# Editing a nanobody against an SsgA family regulator

The site on this SsgA family sporulation and cell division regulator from Actinomycetes poses a mixed chemical problem. Its strands expose Trp65 and Leu87, which favor nonpolar company, while nearby Asp9, Asp59, Asp61 and Glu89 are costly to strip of water. A binder has to cover the first group while accommodating the second.

All structures and outcomes here are computed, and none is measured. Numbering runs sequentially along each chain, without an antibody scheme.

Target sequence: MQLRLVLGDDRAVAVPATLSYSRDLPYAVTATFHTADGDIAWVFGRDLLCAGVETPSGDGDVAVWPSVVDGHEVICLSLSSPTGSALLEAEVAAVEEFLDLAYTAVPAGTEGEHLDLDAELAALLSDDPSPQP

Starting nanobody: QVQLVESGGGLVQAGGSLRLSCAASGFTFDPLLMAWYRQAPGKEREWVAAIDLVRGSAKYADSVKGRFTISRDNAKNTVYLQMNSLKPEDTAVYYCYVVSGRTYWGQGTQVTVSA

Folding the sequences together gives this model.
Amino acid sequence: MQLRLVLGDDRAVAVPATLSYSRDLPYAVTATFHTADGDIAWVFGRDLLCAGVETPSGDGDVAVWPSVVDGHEVICLSLSSPTGSALLEAEVAAVEEFLDLAYTAVPAGTEGEHLDLDAELAALLSDDPSPQP
Amino acid sequence: QVQLVESGGGLVQAGGSLRLSCAASGFTFDPLLMAWYRQAPGKEREWVAAIDLVRGSAKYADSVKGRFTISRDNAKNTVYLQMNSLKPEDTAVYYCYVVSGRTYWGQGTQVTVSA
């Protein structure tokens, strides 16, 4: 789905970014930004994104909350690293559809059936305040 | 160093009012969102209200709509929660929450509403 980068003063631009979900990382989602210098990935909790649709949610370097822009509901995503931060927005319907597909693929409470412990630990270390490049 | 200082808690009779404040300082990035959460004894922490500091919009939990108002000062470093028509079920520790690059939690201020 398409994300929009907020530039301040209520301006936003479409960015080359994708959200993805894999059964191999059942507790996580990945936001990938496609830059001229290559892809930059952020891994964070699937349940964090889901909670953020309804109420502000997040600990550490990733936060998700619902907001309104020009009378339209959006989902805001804040990402930070030692070198900077970004505020992104997505349409609520697109986030809801993504989450519906992800929870259909791996229902809540069944995540352990798909768990690769080494891979999940590596991905989830960025859920902490220290994101990985 | 980031600091969040909550104040304004206390004991109040049902039907009364309190105004909480959260003063935030020491951020590297401008704050994007400030919110209030609360936690009653034996219960999970729950969201109460938030203000989007970029867009200026406020949102409220259904249980407090019409009674609570979230606002900010012009410098966007202090957020207030005006709590009117307080009920005993509003009794909780109230926590300030800030998104400013990273997320930050205050230490909390106790609000007690007696019947």

Initially, binder Leu32, Leu33 and Val99 surround target Trp65, while framework Tyr37 and Trp47 meet target Pro56.

## Trial 1: p.Asp52Pro, p.Lys59Arg, p.Val99Glu

These edits are predicted to strengthen binding and are carried forward. In CDR2, Pro52 gives up aspartate's hydrogen bond to target Ser67, while Arg59 still rests on target Pro66. In CDR3, Glu99 keeps valine's contacts with target Ala63 and Trp65.

Elsewhere, binder Ser57 gains a backbone hydrogen bond with target Val68, binder Arg55 reaches target Asp9, and binder Tyr97 meets target Pro56, although binder Thr103 loses its hold on target Asp59 and Gly60. Proline may stiffen CDR2 usefully, but no edit is isolated.

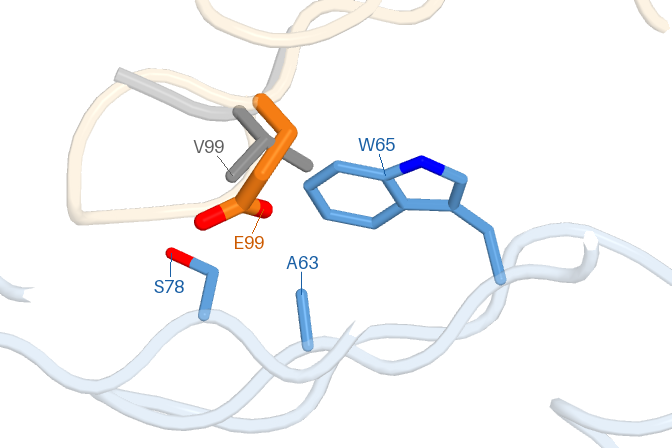
The p.Val99Glu edit beside target Ala63, Trp65 and Ser78, with the old side chain gray, the new one orange and target residues blue. Throughout, dashed lines are the polar contacts of just the one model drawn; the text counts only contacts that most of the models share.

## Trial 2: p.Glu99Asn, p.Gly101His

This CDR3 pair scores below the best design so far and is dropped. Asn99 gains a hydrogen bond to target Ser78 but loses target Ala63. His101 keeps glycine's backbone bond to target Ser80 and adds packing there. Binder Leu32, however, leaves target Trp65, and that lost nonpolar cover may outweigh the gains.

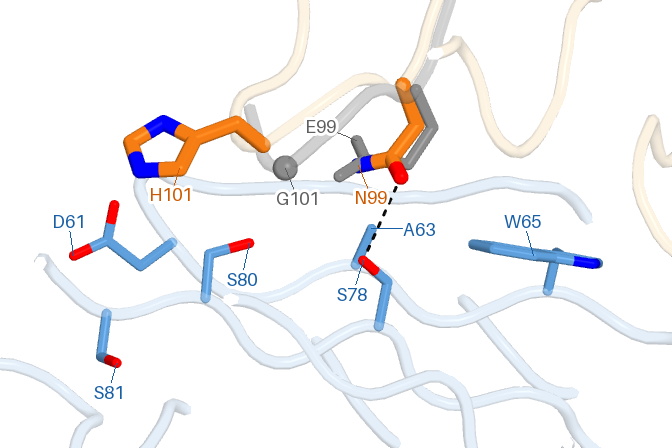
The p.Gly101His and p.Glu99Asn edits near target Ala63, Trp65, Ser78 and Ser80.

## Trial 3: p.Leu33Ile, p.Pro52Leu

The variant is expected to be a much weaker binder and is discarded. It has no reliable pose, so only the old contacts can guide us. CDR1 Leu33 spans target Pro56 and Trp65, a fit that isoleucine's earlier branching could spoil. Leu52 also removes proline's backbone restraint.

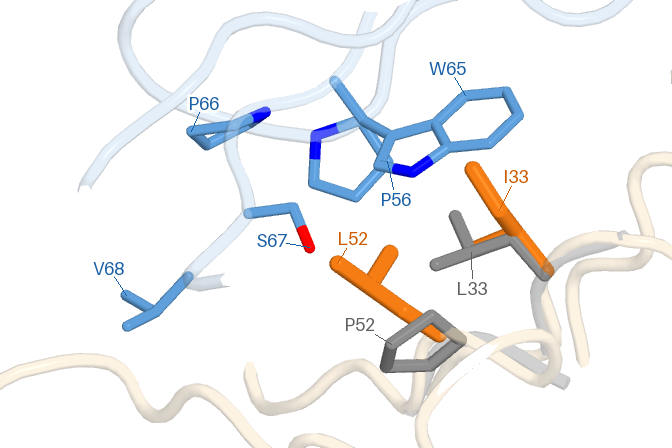
The p.Leu33Ile and p.Pro52Leu edits, laid onto the earlier pose, near target Pro56, Trp65 and Ser67.

## Trial 4: p.Leu33Gly, p.Tyr97Phe, p.Glu99Asp, p.Arg102Asn

Together these are expected to reduce affinity sharply, and none is kept. The docking becomes uncertain. Gly33 removes the side chain between target Pro56 and Trp65, and Asp99 shortens another neighbor of that tryptophan. In CDR3, Phe97 cannot hydrogen-bond to target Gly58, nor can Asn102 preserve the salt bridge to target Asp61.

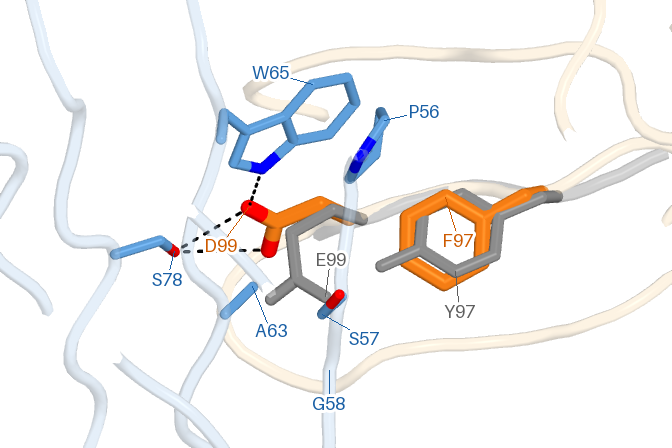
The p.Glu99Asp and p.Tyr97Phe edits near target Pro56, Gly58, Ala63 and Trp65.

## Trial 5: p.Arg55Lys, p.Ser57Arg, p.Tyr97Ile, p.Gly101Ala

This set scores far below the best design so far and is dropped, with no dependable pose. CDR2 Arg55 lies across target Val6, Asp9 and Val69 and pairs with target Glu89. Lysine keeps its charge but lacks the flat guanidinium group. The other edits could disturb backbone-mediated bonds to target Val68, Gly58 and Ser80.

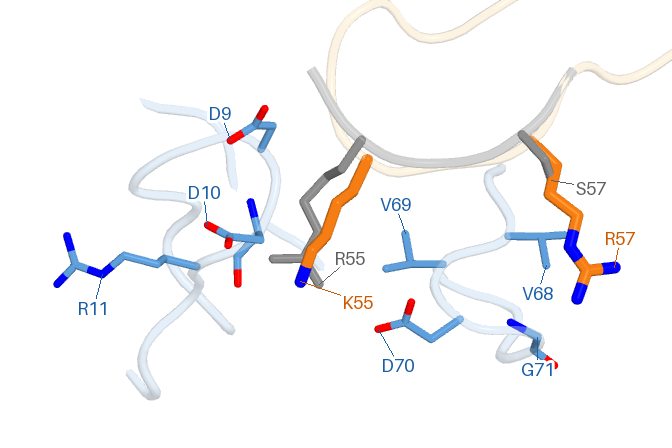
The p.Arg55Lys and p.Ser57Arg edits, laid onto the earlier pose, near target Asp9, Val68 and Val69.

## Trial 6: p.Val54Asn, p.Arg55Met, p.Gly56Lys, p.Arg102Leu

Predicted binding weakens greatly, so these edits are set aside. No clear binding geometry emerges. Losing both arginines removes the salt bridge partners of target Glu89 and Asp61. In CDR2, Asn54 replaces a nonpolar neighbor of target Leu87, and Lys56 adds bulk where glycine skims target Ser67 to Val69.

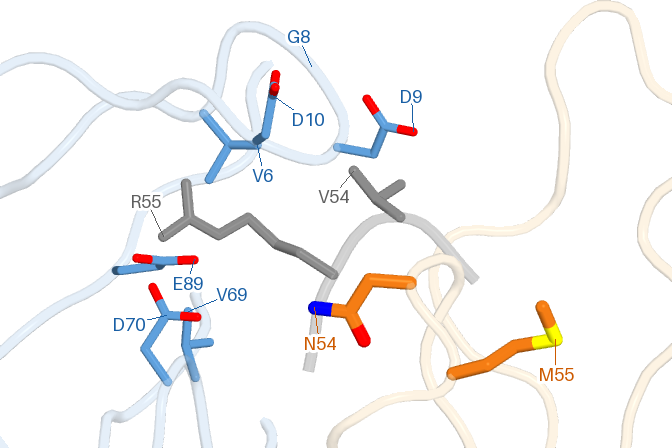
The p.Arg55Met and p.Val54Asn edits, laid onto the earlier pose, near target Val6, Asp9 and Glu89.

## Trial 7: p.Gly56Asp, p.Arg59Lys, p.Glu99Val

A much weaker binder is expected, and the variant, which cannot be placed reliably, is dropped. Lys59 and Val99 both packed against the target in the starting design, so suspicion falls on Asp56. It may restrict the CDR2 turn or bring charge too near target Val68 and Val69.

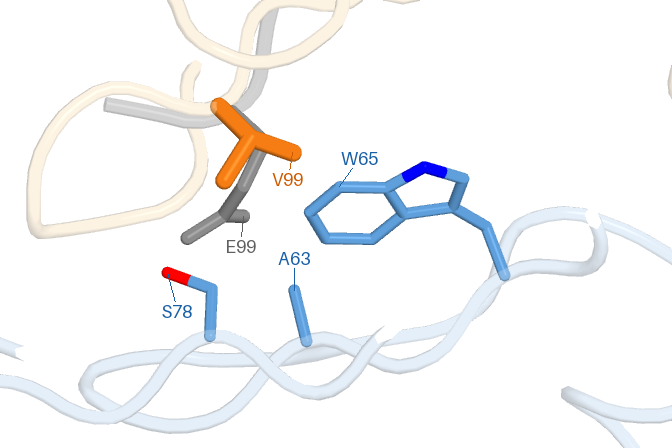
The p.Glu99Val edit beside target Ala63, Trp65 and Ser78.

## Trial 8: p.Val54Lys, p.Arg55Tyr, p.Gly56Pro, p.Ser57Thr

Rewriting this stretch of CDR2 is predicted to weaken binding severely, and it is not retained. The pose is unresolved. Lys54 would put charge beside target Leu87, Tyr55 cannot form a salt bridge with target Glu89, and Pro56 with Thr57 may bend the backbone away from target Val68.

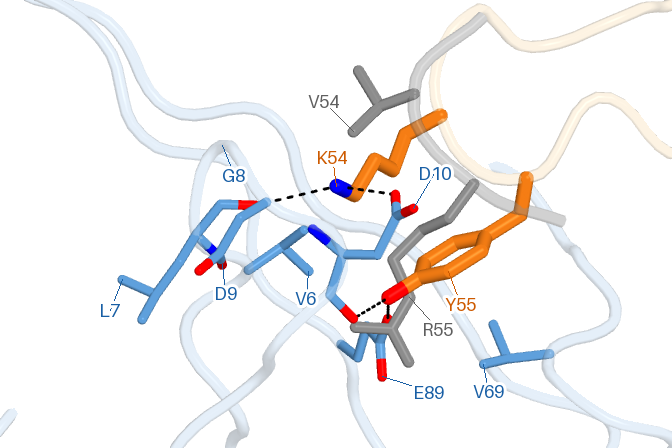
The p.Arg55Tyr and p.Val54Lys edits near target Val6, Asp9, Val69 and Glu89.

## Trial 9: p.Phe29Leu, p.Leu33Tyr, p.Ser57Tyr, p.Glu99His

The combination scores far below the best design so far and is discarded, without a trustworthy pose. CDR1 Phe29 only grazes target Ser85, so crowding elsewhere seems likelier: Tyr33 and His99 both bring rings toward target Trp65, while Tyr57 enlarges the residue paired with target Val68.

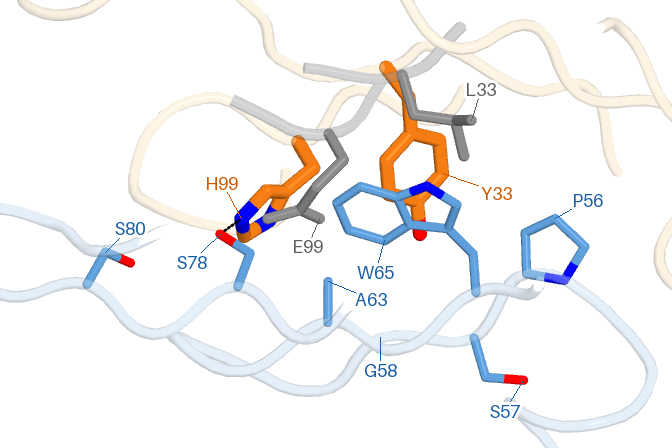
The p.Glu99His and p.Leu33Tyr edits near target Pro56, Ala63 and Trp65.

## Trial 10: p.Leu33Phe, p.Val54Tyr

These two aromatics are expected to reduce affinity greatly and are not kept. No convincing complex results. Leu33 already meets target Pro56 and Trp65, and Val54 meets target Leu87, so either larger ring could push the surfaces apart.

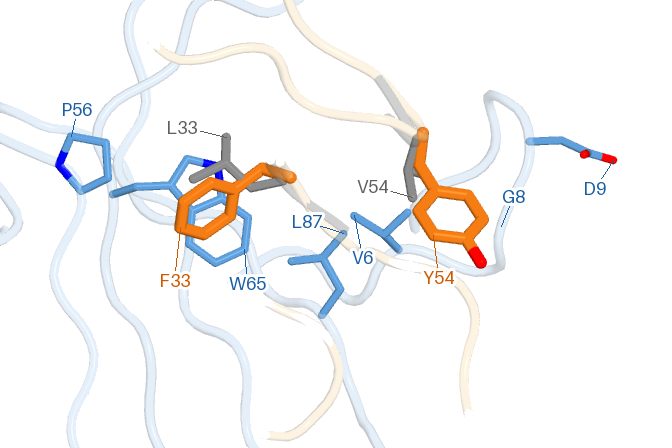
The p.Val54Tyr and p.Leu33Phe edits near target Pro56, Trp65 and Leu87.

## Trial 11: p.Leu32Phe, p.Leu33Ile, p.Arg55Glu, p.Glu99Phe

The prediction is for far weaker binding, and the set is dropped. Its placement is uncertain. Three edits reshape the cover over target Trp65 at once, while Glu55 would face target Asp9 and Glu89 with like charge, plausibly turning attraction into repulsion.

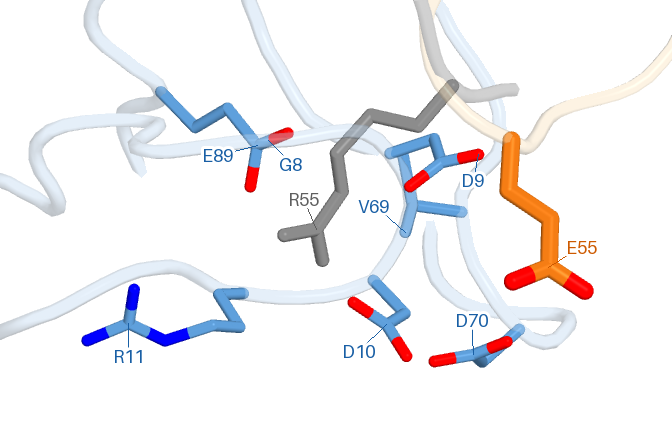
The p.Arg55Glu edit, laid onto the earlier pose, near target Asp9, Val69 and Glu89.

## Trial 12: p.Ala58Thr, p.Tyr97Phe, p.Arg102Gln, p.Thr103Ser

This variant scores above the best design so far and replaces it. Phe97 loses the hydrogen bond to target Gly58 and only brushes target Pro56. Gln102 gives up the salt bridge to target Asp61. Ser103 stays in light contact near target Asp59, and CDR2 position 58 makes no lasting contact before or after. The contacts do not explain the gain, but those two polar bonds appear dispensable here.

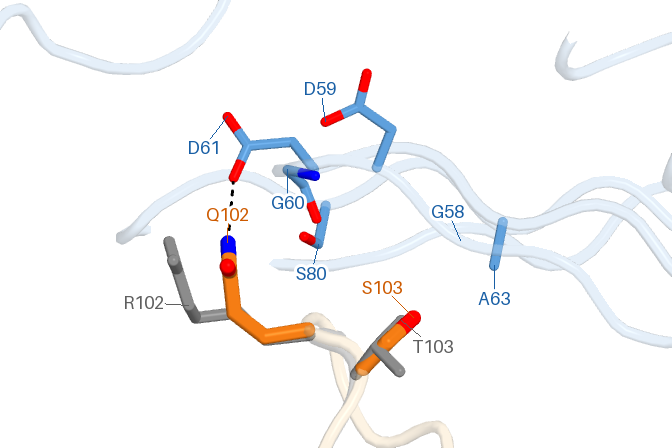
The p.Arg102Gln and p.Thr103Ser edits near target Gly58, Asp59, Gly60 and Asp61.

## Trial 13: p.Phe29Leu, p.Pro52Arg, p.Gly56Ser, p.Ser103Lys

Affinity is expected to fall steeply, so none of these is retained. No pose is well defined. Phe29 now rests on target Gly84, whereas the other three positions touch only lightly. Arg52 and Ser56 may alter the shape of CDR2 alongside target Ser67 to Val69.

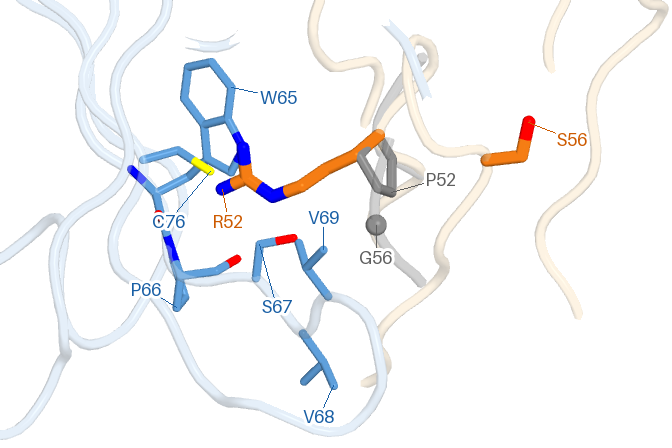
The p.Pro52Arg and p.Gly56Ser edits, laid onto the earlier pose, near target Ser67, Val68 and Val69.

## Trial 14: p.Phe29Ile, p.Glu99Val

The pair is expected to enhance affinity greatly and is carried forward. Ile29 packs against target Ser85 instead of Gly84, and Val99 keeps target Ala63 and Trp65. Binder Arg55 also gains target Val6, and binder Phe97 gains target Ser57.

Valine probably covers this nonpolar patch without the cost of partly burying a carboxylate, though Ile29 may share the credit. On that reading, trial 1 advances despite Glu99, and trial 7 falls despite Val99.

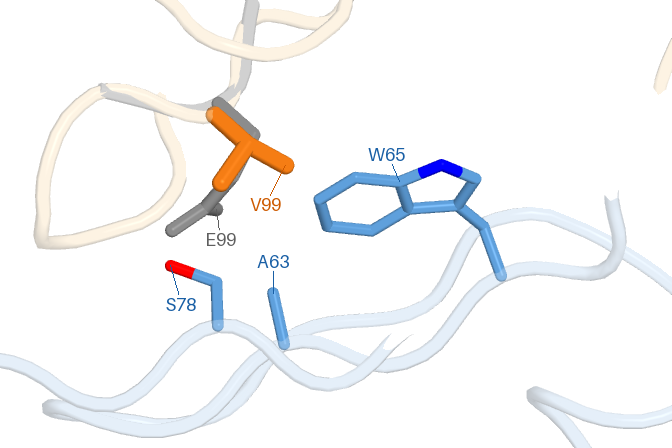
The p.Glu99Val edit beside target Ala63, Trp65 and Ser78.

## Trial 15: p.Leu32Ile, p.Arg55Lys, p.Gly101Gln, p.Ser103Asp

These edits are predicted to weaken binding markedly and are dropped, with the docking left uncertain. Ile32 reshapes a side chain spanning target Trp65 and Leu87. Lys55 may not reproduce arginine's packing, and it keeps a positive charge near target Arg4. Gln101 adds bulk by target Ser80, and Asp103 could repel target Asp59.

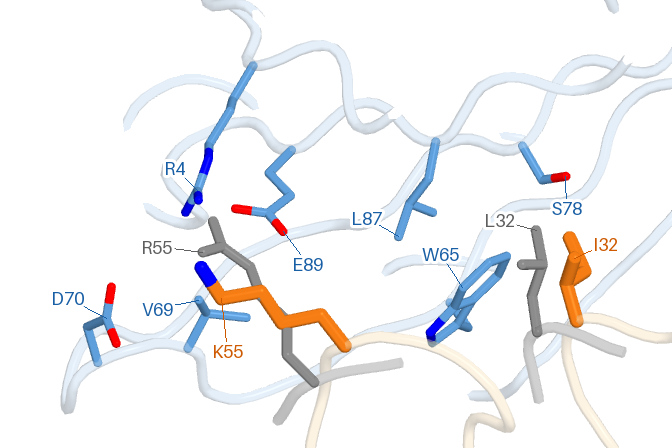
The p.Arg55Lys and p.Leu32Ile edits near target Arg4, Trp65, Leu87 and Glu89.

## Trial 16: p.Leu32Tyr, p.Pro52Asp, p.Val54Tyr, p.Arg55Gly

The result scores far below the best design so far and is discarded. It lacks a credible pose. Tyr32 and Tyr54 may crowd target Leu87, while Gly55 removes both the packing and the salt bridge to target Glu89. Asp52 is less suspect, since the starting design accommodates it.

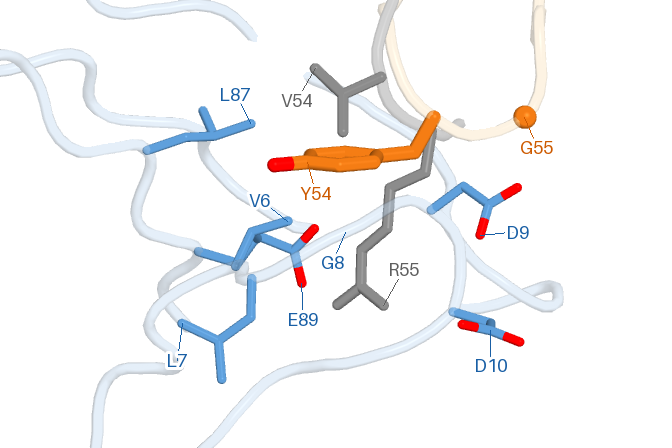
The p.Arg55Gly and p.Val54Tyr edits, laid onto the earlier pose, near target Val6, Asp9, Leu87 and Glu89.

## Trial 17: p.Pro52Gly, p.Val54Ile

This variant is expected to be a far weaker binder and is not kept. Its position on the target is unclear. Pro52 scarcely touches target Ser67, so glycine may act by loosening CDR2. Alternatively, the extra carbon of Ile54 may not fit against target Leu87.

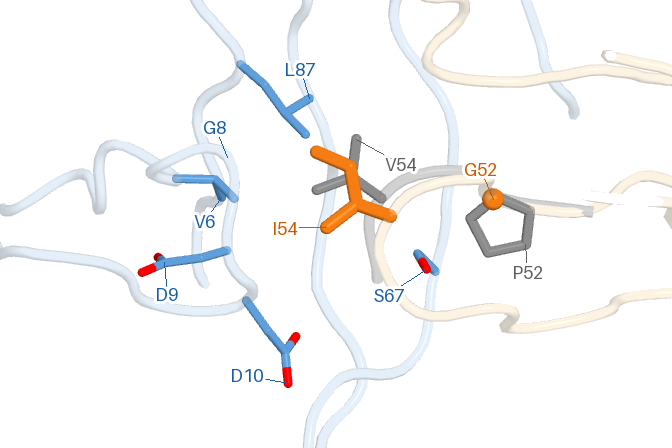
The p.Val54Ile and p.Pro52Gly edits near target Ser67 and Leu87.

## The resulting complex

The best design overall comes from trial 14. It scores far above the start and has a confidently predicted interface, in which binder Gln102 hydrogen-bonds to target Asp61. It carries p.Phe29Ile, p.Asp52Pro, p.Ala58Thr, p.Lys59Arg, p.Tyr97Phe, p.Arg102Gln and p.Thr103Ser, with position 99 back at valine.

Final nanobody: QVQLVESGGGLVQAGGSLRLSCAASGFTIDPLLMAWYRQAPGKEREWVAAIPLVRGSTRYADSVKGRFTISRDNAKNTVYLQMNSLKPEDTAVYYCFVVSGQSYWGQGTQVTVSA

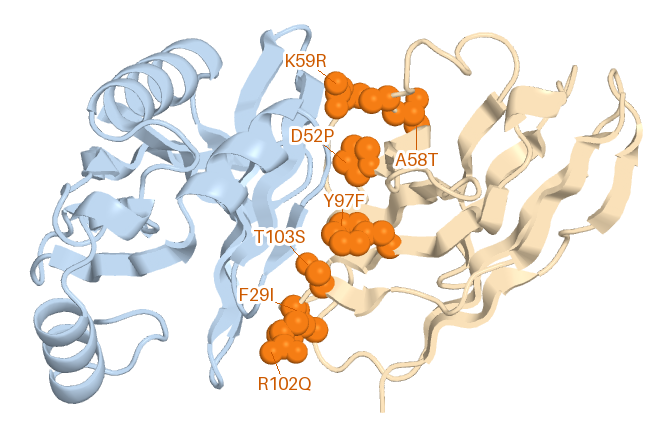
The whole final complex, with the target pale blue, the binder pale orange and side chains that differ from the start shown as orange spheres.

## What this target wants from a binder

The predictions favor modest aliphatic side chains over target Trp65 and Leu87, supplied by binder Leu32, Leu33, Val54 and Val99, with Ile29 at the edge. Target Pro56 takes aromatic packing from binder Trp47 and Phe97, and a backbone hydrogen bond from binder Tyr37.

In CDR2, they favor Arg55 reaching target Glu89, with Pro52 and Gly56 probably shaping the loop that pairs binder Ser57 with target Val68. In CDR3, Gly101 bonds to target Ser80 through its backbone, and a neutral polar residue suffices beside target Asp61.

They disfavor larger rings in the aliphatic cluster, replacement of binder Arg55, and changes to binder Gly56. Because every trial combines edits, these preferences remain inferences about individual positions.